User: An aspartate on one of the target's strands sits among arginine and histidine side chains from the binder. The target is a PEP-CTERM protein-sorting domain-containing protein from Verrucomicrobiota, possibly just one domain of it, and the binder is an 83-residue minibinder.

Target: MKFLFSSICMLSLLASQWSLGALWQSGHGDIGIGFDGTDWDPHFHFHEEEGEHEGEEHKDDDDHEGEDDHDHDHDHDHEGDNHPIIDGEEATEEEYEIDALTLLVSGGRLPGAGVADSGAADIYVLAQDESLAVAQGTPWVGIAVEEIAPGLLLNDLVTLSLVDVSGPGVYSLWTTDSFGGDSVLMSSALGSDAPDSVALPLEPGHYHFNMGFSEEGIYDVTFNSSGTTVDGVETGTDFTVSFNVVPEPSSVLLLALGAFATLRRRRV

Starting binder: MAFLERLSEDQKRELRELLDAADASTGAARNLDRVDLYIAVRKARKTQAEADEYHRVQREARAAGGSSDEAFNALKRSIRASE

Here is the predicted structure of the unmutated complex.
Amino acid sequence: MKFLFSSICMLSLLASQWSLGALWQSGHGDIGIGFDGTDWDPHFHFHEEEGEHEGEEHKDDDDHEGEDDHDHDHDHDHEGDNHPIIDGEEATEEEYEIDALTLLVSGGRLPGAGVADSGAADIYVLAQDESLAVAQGTPWVGIAVEEIAPGLLLNDLVTLSLVDVSGPGVYSLWTTDSFGGDSVLMSSALGSDAPDSVALPLEPGHYHFNMGFSEEGIYDVTFNSSGTTVDGVETGTDFTVSFNVVPEPSSVLLLALGAFATLRRRRV
Amino acid sequence: MAFLERLSEDQKRELRELLDAADASTGAARNLDRVDLYIAVRKARKTQAEADEYHRVQREARAAGGSSDEAFNALKRSIRASE
Repeated sequence: MKFLFSSICMLSLLASQWSLGALWQSGHGDIGIGFDGTDWDPHFHFHEEEGEHEGEEHKDDDDHEGEDDHDHDHDHDHEGDNHPIIDGEEATEEEYEIDALTLLVSGGRLPGAGVADSGAADIYVLAQDESLAVAQGTPWVGIAVEEIAPGLLLNDLVTLSLVDVSGPGVYSLWTTDSFGGDSVLMSSALGSDAPDSVALPLEPGHYHFNMGFSEEGIYDVTFNSSGTTVDGVETGTDFTVSFNVVPEPSSVLLLALGAFATLRRRRV
Repeated sequence: MAFLERLSEDQKRELRELLDAADASTGAARNLDRVDLYIAVRKARKTQAEADEYHRVQREARAAGGSSDEAFNALKRSIRASE
């Protein structure tokens, strides 16, 4: 009897410490924005079932015929990089509450990645481009409104706005076109002229952006998703996405060691 | 919040008008009507120290009340006190 009570107390203490949230470390997932005609549902969404790359497959790539095989032919089941990894393991759910995960930004500062109003020339990035996200081992994060049924919102349109950022540096969001031109859509930089708003039509309904962070630390980025119902009712909800921006431990040490070794040789 | 006191008369009037609109809002639009106020407050802050003070106050209010309404009410009190 008493042992059961003691165990319950210890579990409560452990659960309290684990309230720091789970880390989404890498792989493809979305900030999903749902709307059922009345209520908004921002959440994280992972398409594991559709991944069909489930690795069990046919080795042999090409057979197949038809249809379903083709699309991913070339990028086959080495997907540890494409599968969402949460706290070191593949995601176990297709959906998580928007406050249940923190996105890990662990790729280190990218030299020269800064854009207008990004707060620094060398910044941390969650990349729009999947190949870069995979190479960095960071989340490849979409913003998805495709779950919303057509005809609920006027013009089938969601507007996403940057409401606020709490964090040690500047948060920015931009796109890069096929010519390398950058369009800054959101920035928390003081005095920024960014519009801080993005239109997200339900078609195609799934978008990737670059997200930049000028300093290490925890960022809480508050967005608003909004629209007008076909009956003319303006509606929206705020939600907060948390990011943990961490240094890449070895790169700073390597730079320091290299500089020291160079200076020592010249002084001899 | 110190930055509210340094605002011009026109800026204070703008924040008061946005606050009055947000405070009067009910139902499905309530969260959306607060957005214009929150954005205006963000753009009124000019230093990291001002941002840190604001976010500390907001975080403490959310923790005390467990909802965004407590954070809104904390901002409302600060704006009303700054006149």

How do they meet?

Reply: All structures and binding changes here are computed, not observed. That aspartate is the target's Asp164, contacted by the binder's Arg42, Arg45 and His55. Further along the site, Asn31, Leu32, Val35 and Tyr38 of the binder's third helix lie across the target's strands, from Val163 and Asn224 to the stretch between Glu234 and Asp238.

User: What verdict would you give p.Lys46Met in the first trial?

Reply: Unfavourable; predicted binding drops sharply. The binder's Lys46 sits in a loop and only brushes the target's Leu190, yet with methionine no reliable complex emerges. Losing a positive charge near an acidic surface may matter, but that faint contact doesn't explain the drop.

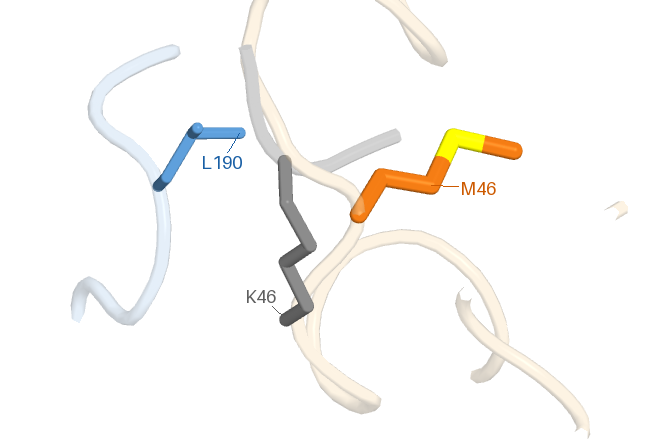
The p.Lys46Met swap near the target's Leu190, with the old side chain gray, the new one orange and target residues blue. In every panel, a dashed line is a polar contact in that particular model; the text goes by what most predictions agree on, which may be fewer bonds.

User: Should p.Arg45Leu, next door, go into an affinity-maturation round?

Reply: No; it is predicted to undermine binding. Arg45 forms a salt bridge with the target's Asp164, whereas uncharged leucine just grazes Leu190. The binder's Asn31 also loses contact with Thr237 and Asp238. New hydrogen bonds from its Lys43 to the target backbone and a salt bridge from its Arg62 to Asp238 apparently don't compensate.

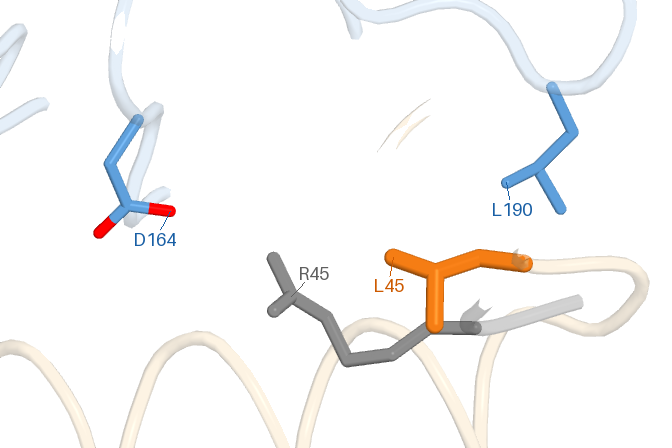
The p.Arg45Leu swap with the target's Asp164 and Leu190.

User: Does binding survive p.Arg42Ala/p.Arg59Leu intact?

Reply: No, it weakens greatly in the prediction, leaving no dependable pose. Arg42, in the third helix, hydrogen-bonds to the backbone of the target's Leu162 and Val163, rests against Val163 and Asp164, and pairs with Asp196. Arg59, in the fourth, hardly reaches Ser166. Alanine cannot replace those polar contacts, but this trial can't divide the blame between the swaps.

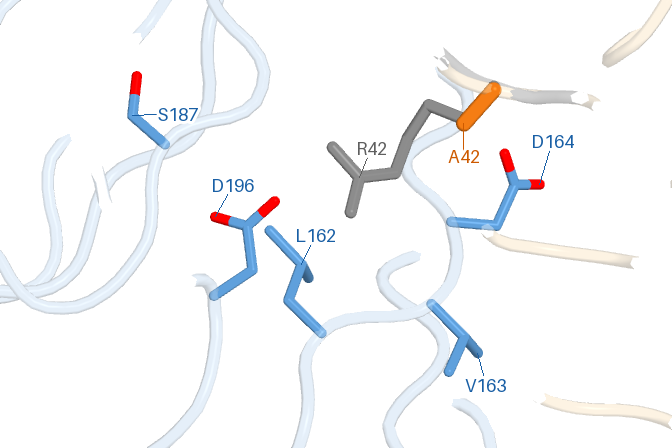
The p.Arg42Ala swap with the target's Leu162, Val163, Asp164, Ser187 and Asp196.

User: Would you expect p.Val35Ile to loosen the binder's hold?

Reply: No, the predicted hold is about the same. Isoleucine keeps valine's packing against the target's Val163 and Asn224 and also reaches Asp238. Meanwhile the binder's Asn31 stops packing on Asp238, and its His55 loses a hydrogen bond to the Val165 backbone. The extra carbon seems to bring no net gain, so the starting design remains the running best.

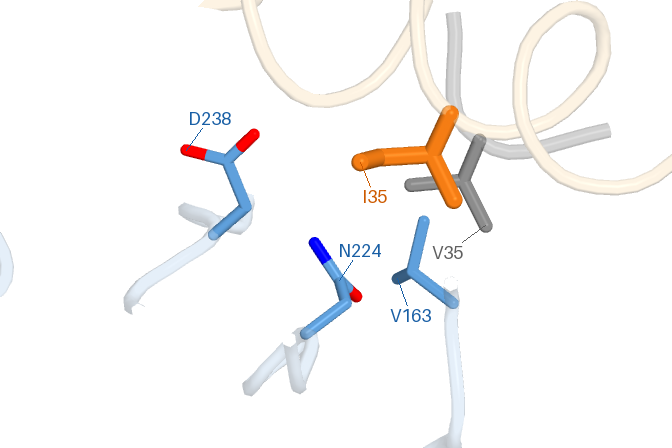
The p.Val35Ile swap with the target's Val163, Asn224 and Asp238.

User: What's your verdict on p.Ser78Arg?

Reply: Favourable; predicted binding goes up, and this becomes the running best. Position 78 is in the fifth helix, where neither residue makes lasting contact with the target. Elsewhere, the binder's Leu32 gains packing on Gly236 while its Asn31 loses packing on Asp238. Added positive charge might suit this acidic target, but the contacts offer no clear explanation.

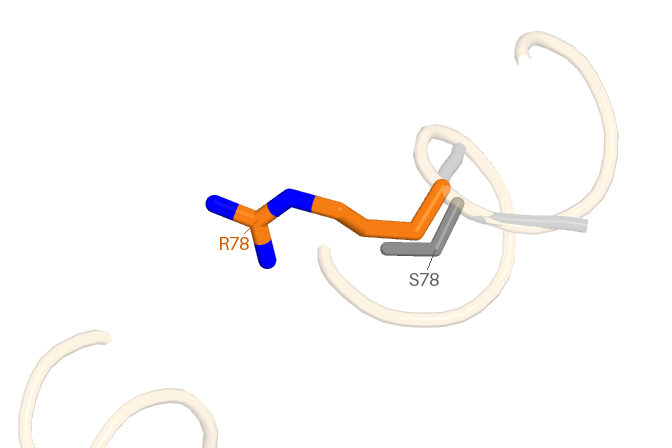
The p.Ser78Arg swap, with no target residue near enough to draw.

User: With Arg78 carried forward, does p.Arg42Lys belong in a maturation round?

Reply: No; predicted binding suffers badly, and no convincing complex forms. Lysine keeps the charge but is shorter and lacks arginine's flat guanidinium group, which can donate hydrogen bonds in several directions. It probably cannot serve both the target's Leu162–Val163 backbone and Asp196.

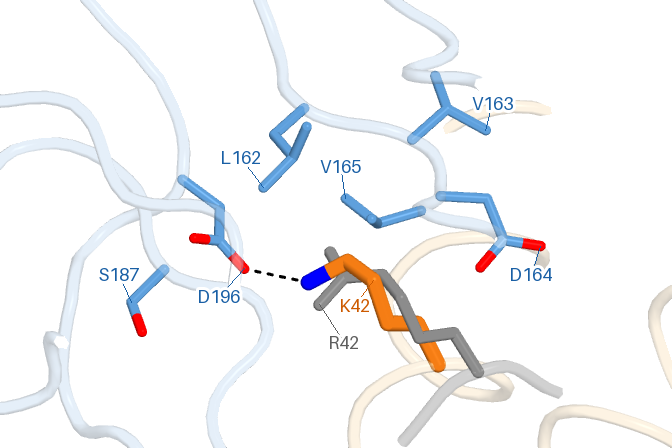
The p.Arg42Lys swap with the target's Leu162, Val163, Asp164, Val165, Ser187 and Asp196.

User: Does binding come through p.Arg59Val intact?

Reply: No, it is predicted to weaken greatly, with no trustworthy pose. Arg59's slight touch on the target's Ser166 hardly accounts for that. Lost charge could contribute, as could valine's poor fit in helices. It also means the earlier double swap can't be blamed on position 42 by default.

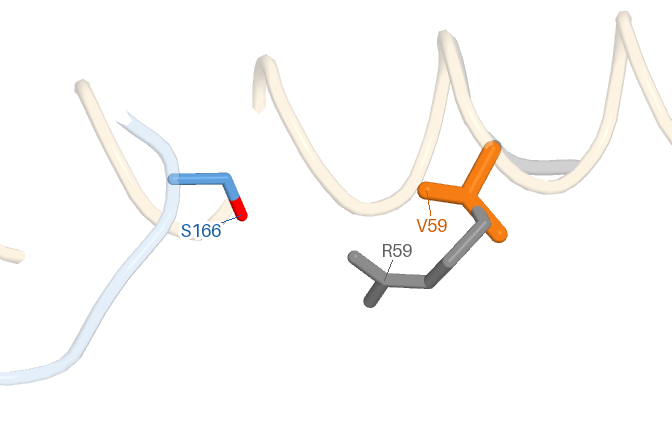
The p.Arg59Val swap near the target's Ser166, with the variant laid onto the earlier design's pose.

User: Would p.Tyr38Arg loosen the hold?

Reply: Yes, the predicted hold loosens drastically, and the binder finds no settled position. In the running best, Tyr38 only skims the target's Val163 and Asp238. Its ring may cover that valine better than a flexible, charged chain can, though such light contacts leave the cause uncertain.

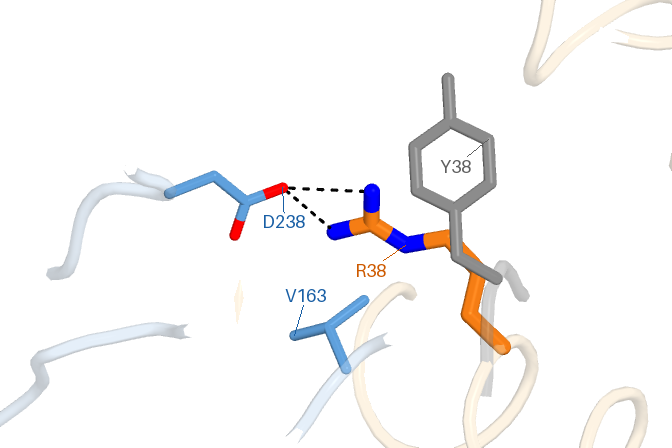
The p.Tyr38Arg swap with the target's Val163 and Asp238.

User: How would you judge p.Leu32Glu?

Reply: Unfavourable; computed binding falls steeply. Leu32 lies against the target's Glu234, Thr235 and Gly236. Glutamate keeps only a glancing contact with Glu234, and the binder's Val35 comes away from Val163. Replacing a greasy side chain with an acid beside another acid probably costs packing and adds repulsion.

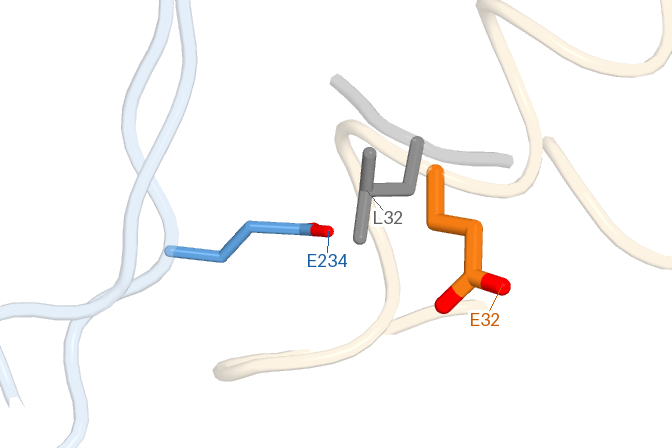
The p.Leu32Glu swap beside the target's Glu234, with the old binder laid onto the new pose.

User: Should p.His55Leu go forward for maturation?

Reply: No; it is predicted to undermine binding severely, leaving no credible pose. From the fourth helix, His55 hydrogen-bonds to the target's Asp164 and nestles against it and Ser166. Leucine offers similar bulk but no hydrogen-bonding group, which this polar patch seems to need.

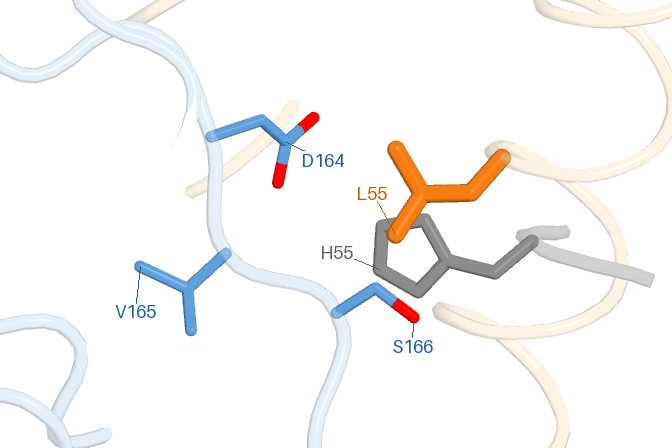
The p.His55Leu swap with the target's Asp164, Val165 and Ser166.

User: Does binding survive p.Asp52Thr?

Reply: No, the prediction is far weaker, without a reliable complex. Asp52, also in the fourth helix, has no persistent target contact, so the interface doesn't explain this. It may help hold the binder's own shape.

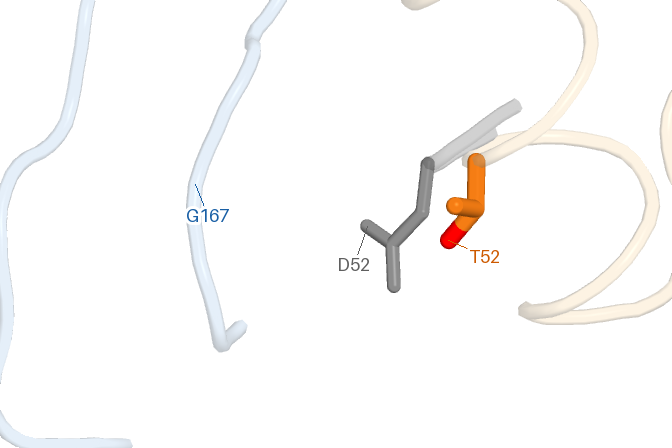
The p.Asp52Thr swap near the target's Gly167.

User: Do you expect p.Arg45Val to loosen the grip?

Reply: Yes, the modelled grip loosens greatly, and no pose is dependable. Like leucine, valine cannot form the salt bridge to the target's Asp164. Both results suggest that this loop position needs to pair with the aspartate.

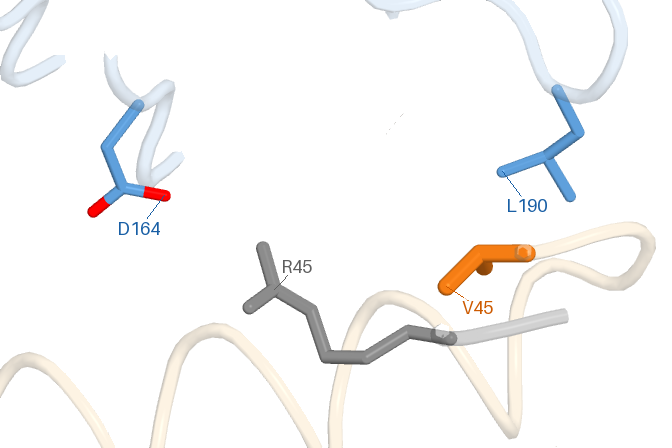
The p.Arg45Val swap with the target's Asp164 and Leu190.

User: What verdict does p.Gln48Glu get?

Reply: Unfavourable; predicted binding goes far down, with no well-defined complex. In the running best, Gln48 of the fourth helix hydrogen-bonds to the backbone of the target's Gly167. Glutamate has nearly the same shape, but it can't donate a hydrogen bond and brings negative charge toward an acidic target. Either could be responsible.

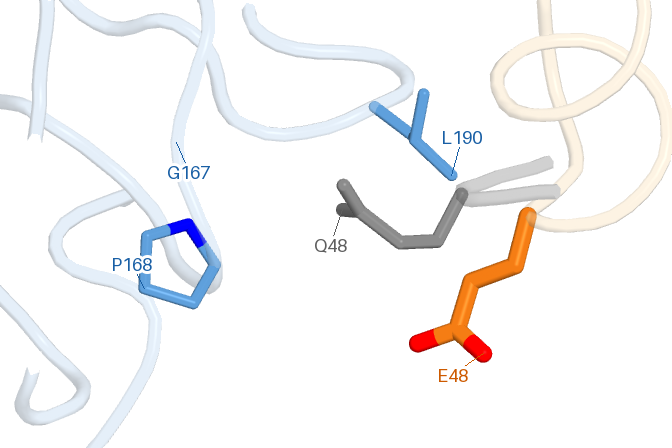
The p.Gln48Glu swap with the target's Gly167, Pro168 and Leu190.

User: Should p.Ala29Arg go into the maturation round?

Reply: Yes; it is predicted to boost binding, and it joins Arg78 in the running best. Ala29, early in the third helix, scarcely reaches the target's Glu234, whereas arginine spans the gap and forms a salt bridge. The binder's Asn31 also gains a hydrogen bond to Asp238. The new charge pair is the likeliest source of the gain.

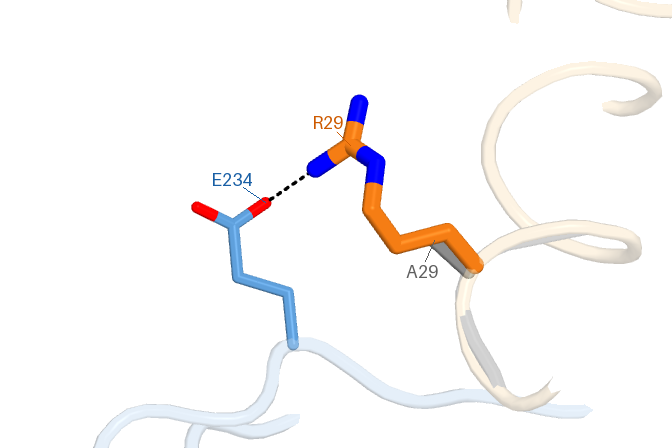
The p.Ala29Arg swap with the target's Glu234.

User: Does binding stay intact with p.Tyr54Lys?

Reply: No, it weakens sharply in the prediction, and the pose becomes unreliable. Tyr54, in the fourth helix, makes only marginal contact with the target's Asp164, too little to explain the loss. The ring may brace the binder's helices in a way lysine cannot.

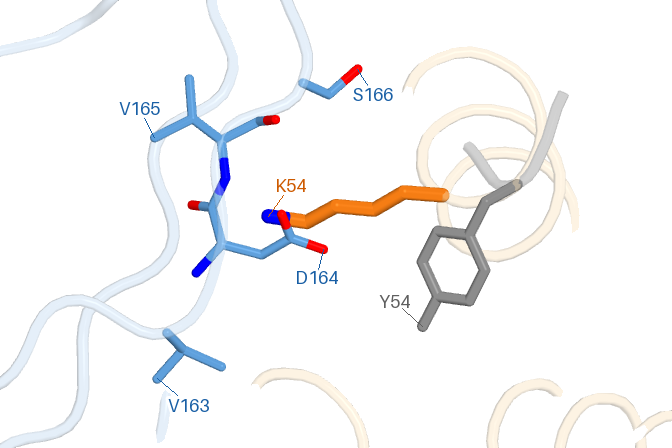
The p.Tyr54Lys swap near the target's Val163, Asp164, Val165 and Ser166, with the variant laid onto the earlier design's pose.

User: Would you expect p.Glu9Pro to loosen the hold?

Reply: No, the predicted hold is essentially unchanged. Neither residue keeps contact with the target from this spot in the second helix. Proline often disrupts helices but seems tolerated here. The running best keeps Glu9.

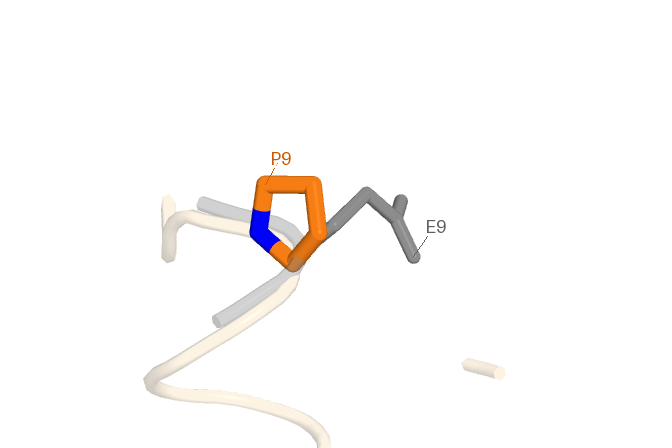
The p.Glu9Pro swap, with no target residue close enough to show.

User: What verdict would you give p.Asn31Gln/p.Val35Ala?

Reply: Favourable; predicted binding rises, and both swaps enter the running best. Asn31 hydrogen-bonds to the target's Asn224, Asp238 and Thr237 backbone and packs against Gly236 and Thr237; glutamine keeps only the Thr237 packing. Alanine at 35 retains Asn224 but gives up Val163. In exchange, the binder's Tyr38 settles onto Val163 and its Arg29 onto Glu234. The helix may seat better, but the lost hydrogen bonds make the gain hard to explain, and neither swap can be credited alone.

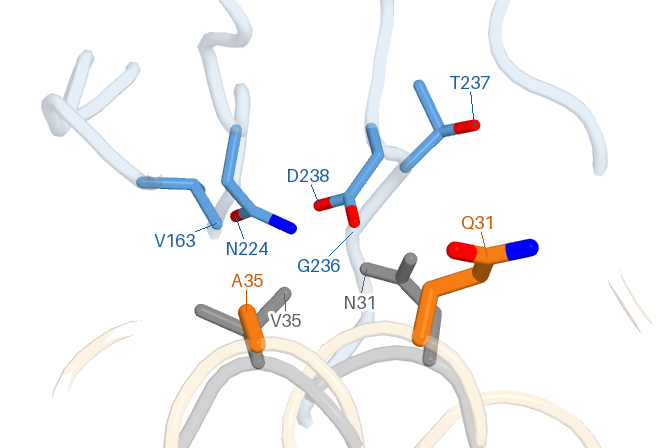
The p.Asn31Gln/p.Val35Ala swaps with the target's Val163, Asn224, Gly236, Thr237 and Asp238.

User: Which design is best overall?

Reply: The one carrying p.Ala29Arg/p.Asn31Gln/p.Val35Ala/p.Ser78Arg. Its predicted binding is far better than the start's, and its interface is modelled with confidence.

Final binder: MAFLERLSEDQKRELRELLDAADASTGARRQLDRADLYIAVRKARKTQAEADEYHRVQREARAAGGSSDEAFNALKRRIRASE

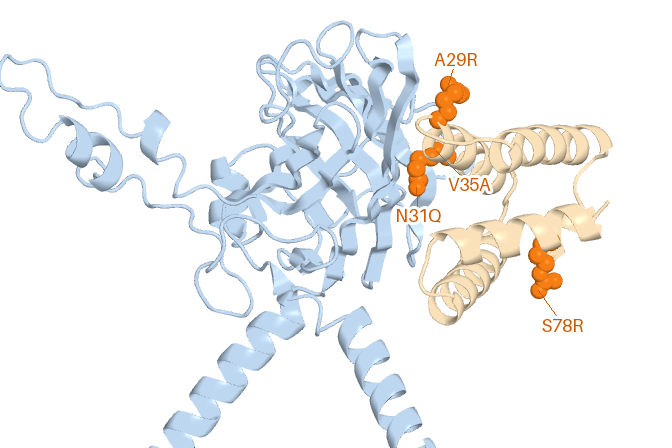
The whole final complex, with the target pale blue, the binder pale orange and side chains that differ from the start as orange spheres.

User: So what does this target want from a binder?

Reply: The predictions favour positive charges and hydrogen-bond donors placed precisely against its acids and exposed backbone. On the binder, that means arginine specifically at 42 for the target's Asp196 and Leu162–Val163 backbone, Arg45 and His55 for Asp164, Gln48 for Gly167, and Arg29 for Glu234.

Between these polar anchors they favour snug packing: the binder's Leu32 on the target's Glu234 to Gly236, and its Tyr38 and Ile39 on Val163. Gln31 on Thr237 and Ala35 on Asn224 are supported as a pair, while extra bulk at 35 brings no predicted gain. Arg78 is favoured for reasons that remain unclear.

The predictions argue against acids at binder positions 32 and 48, greasy replacements for Arg45 or His55, and trading Tyr38 or Tyr54 for a positive charge. They also discourage treating the binder's Lys46, Asp52 and Arg59 as free to change, however little they touch the target.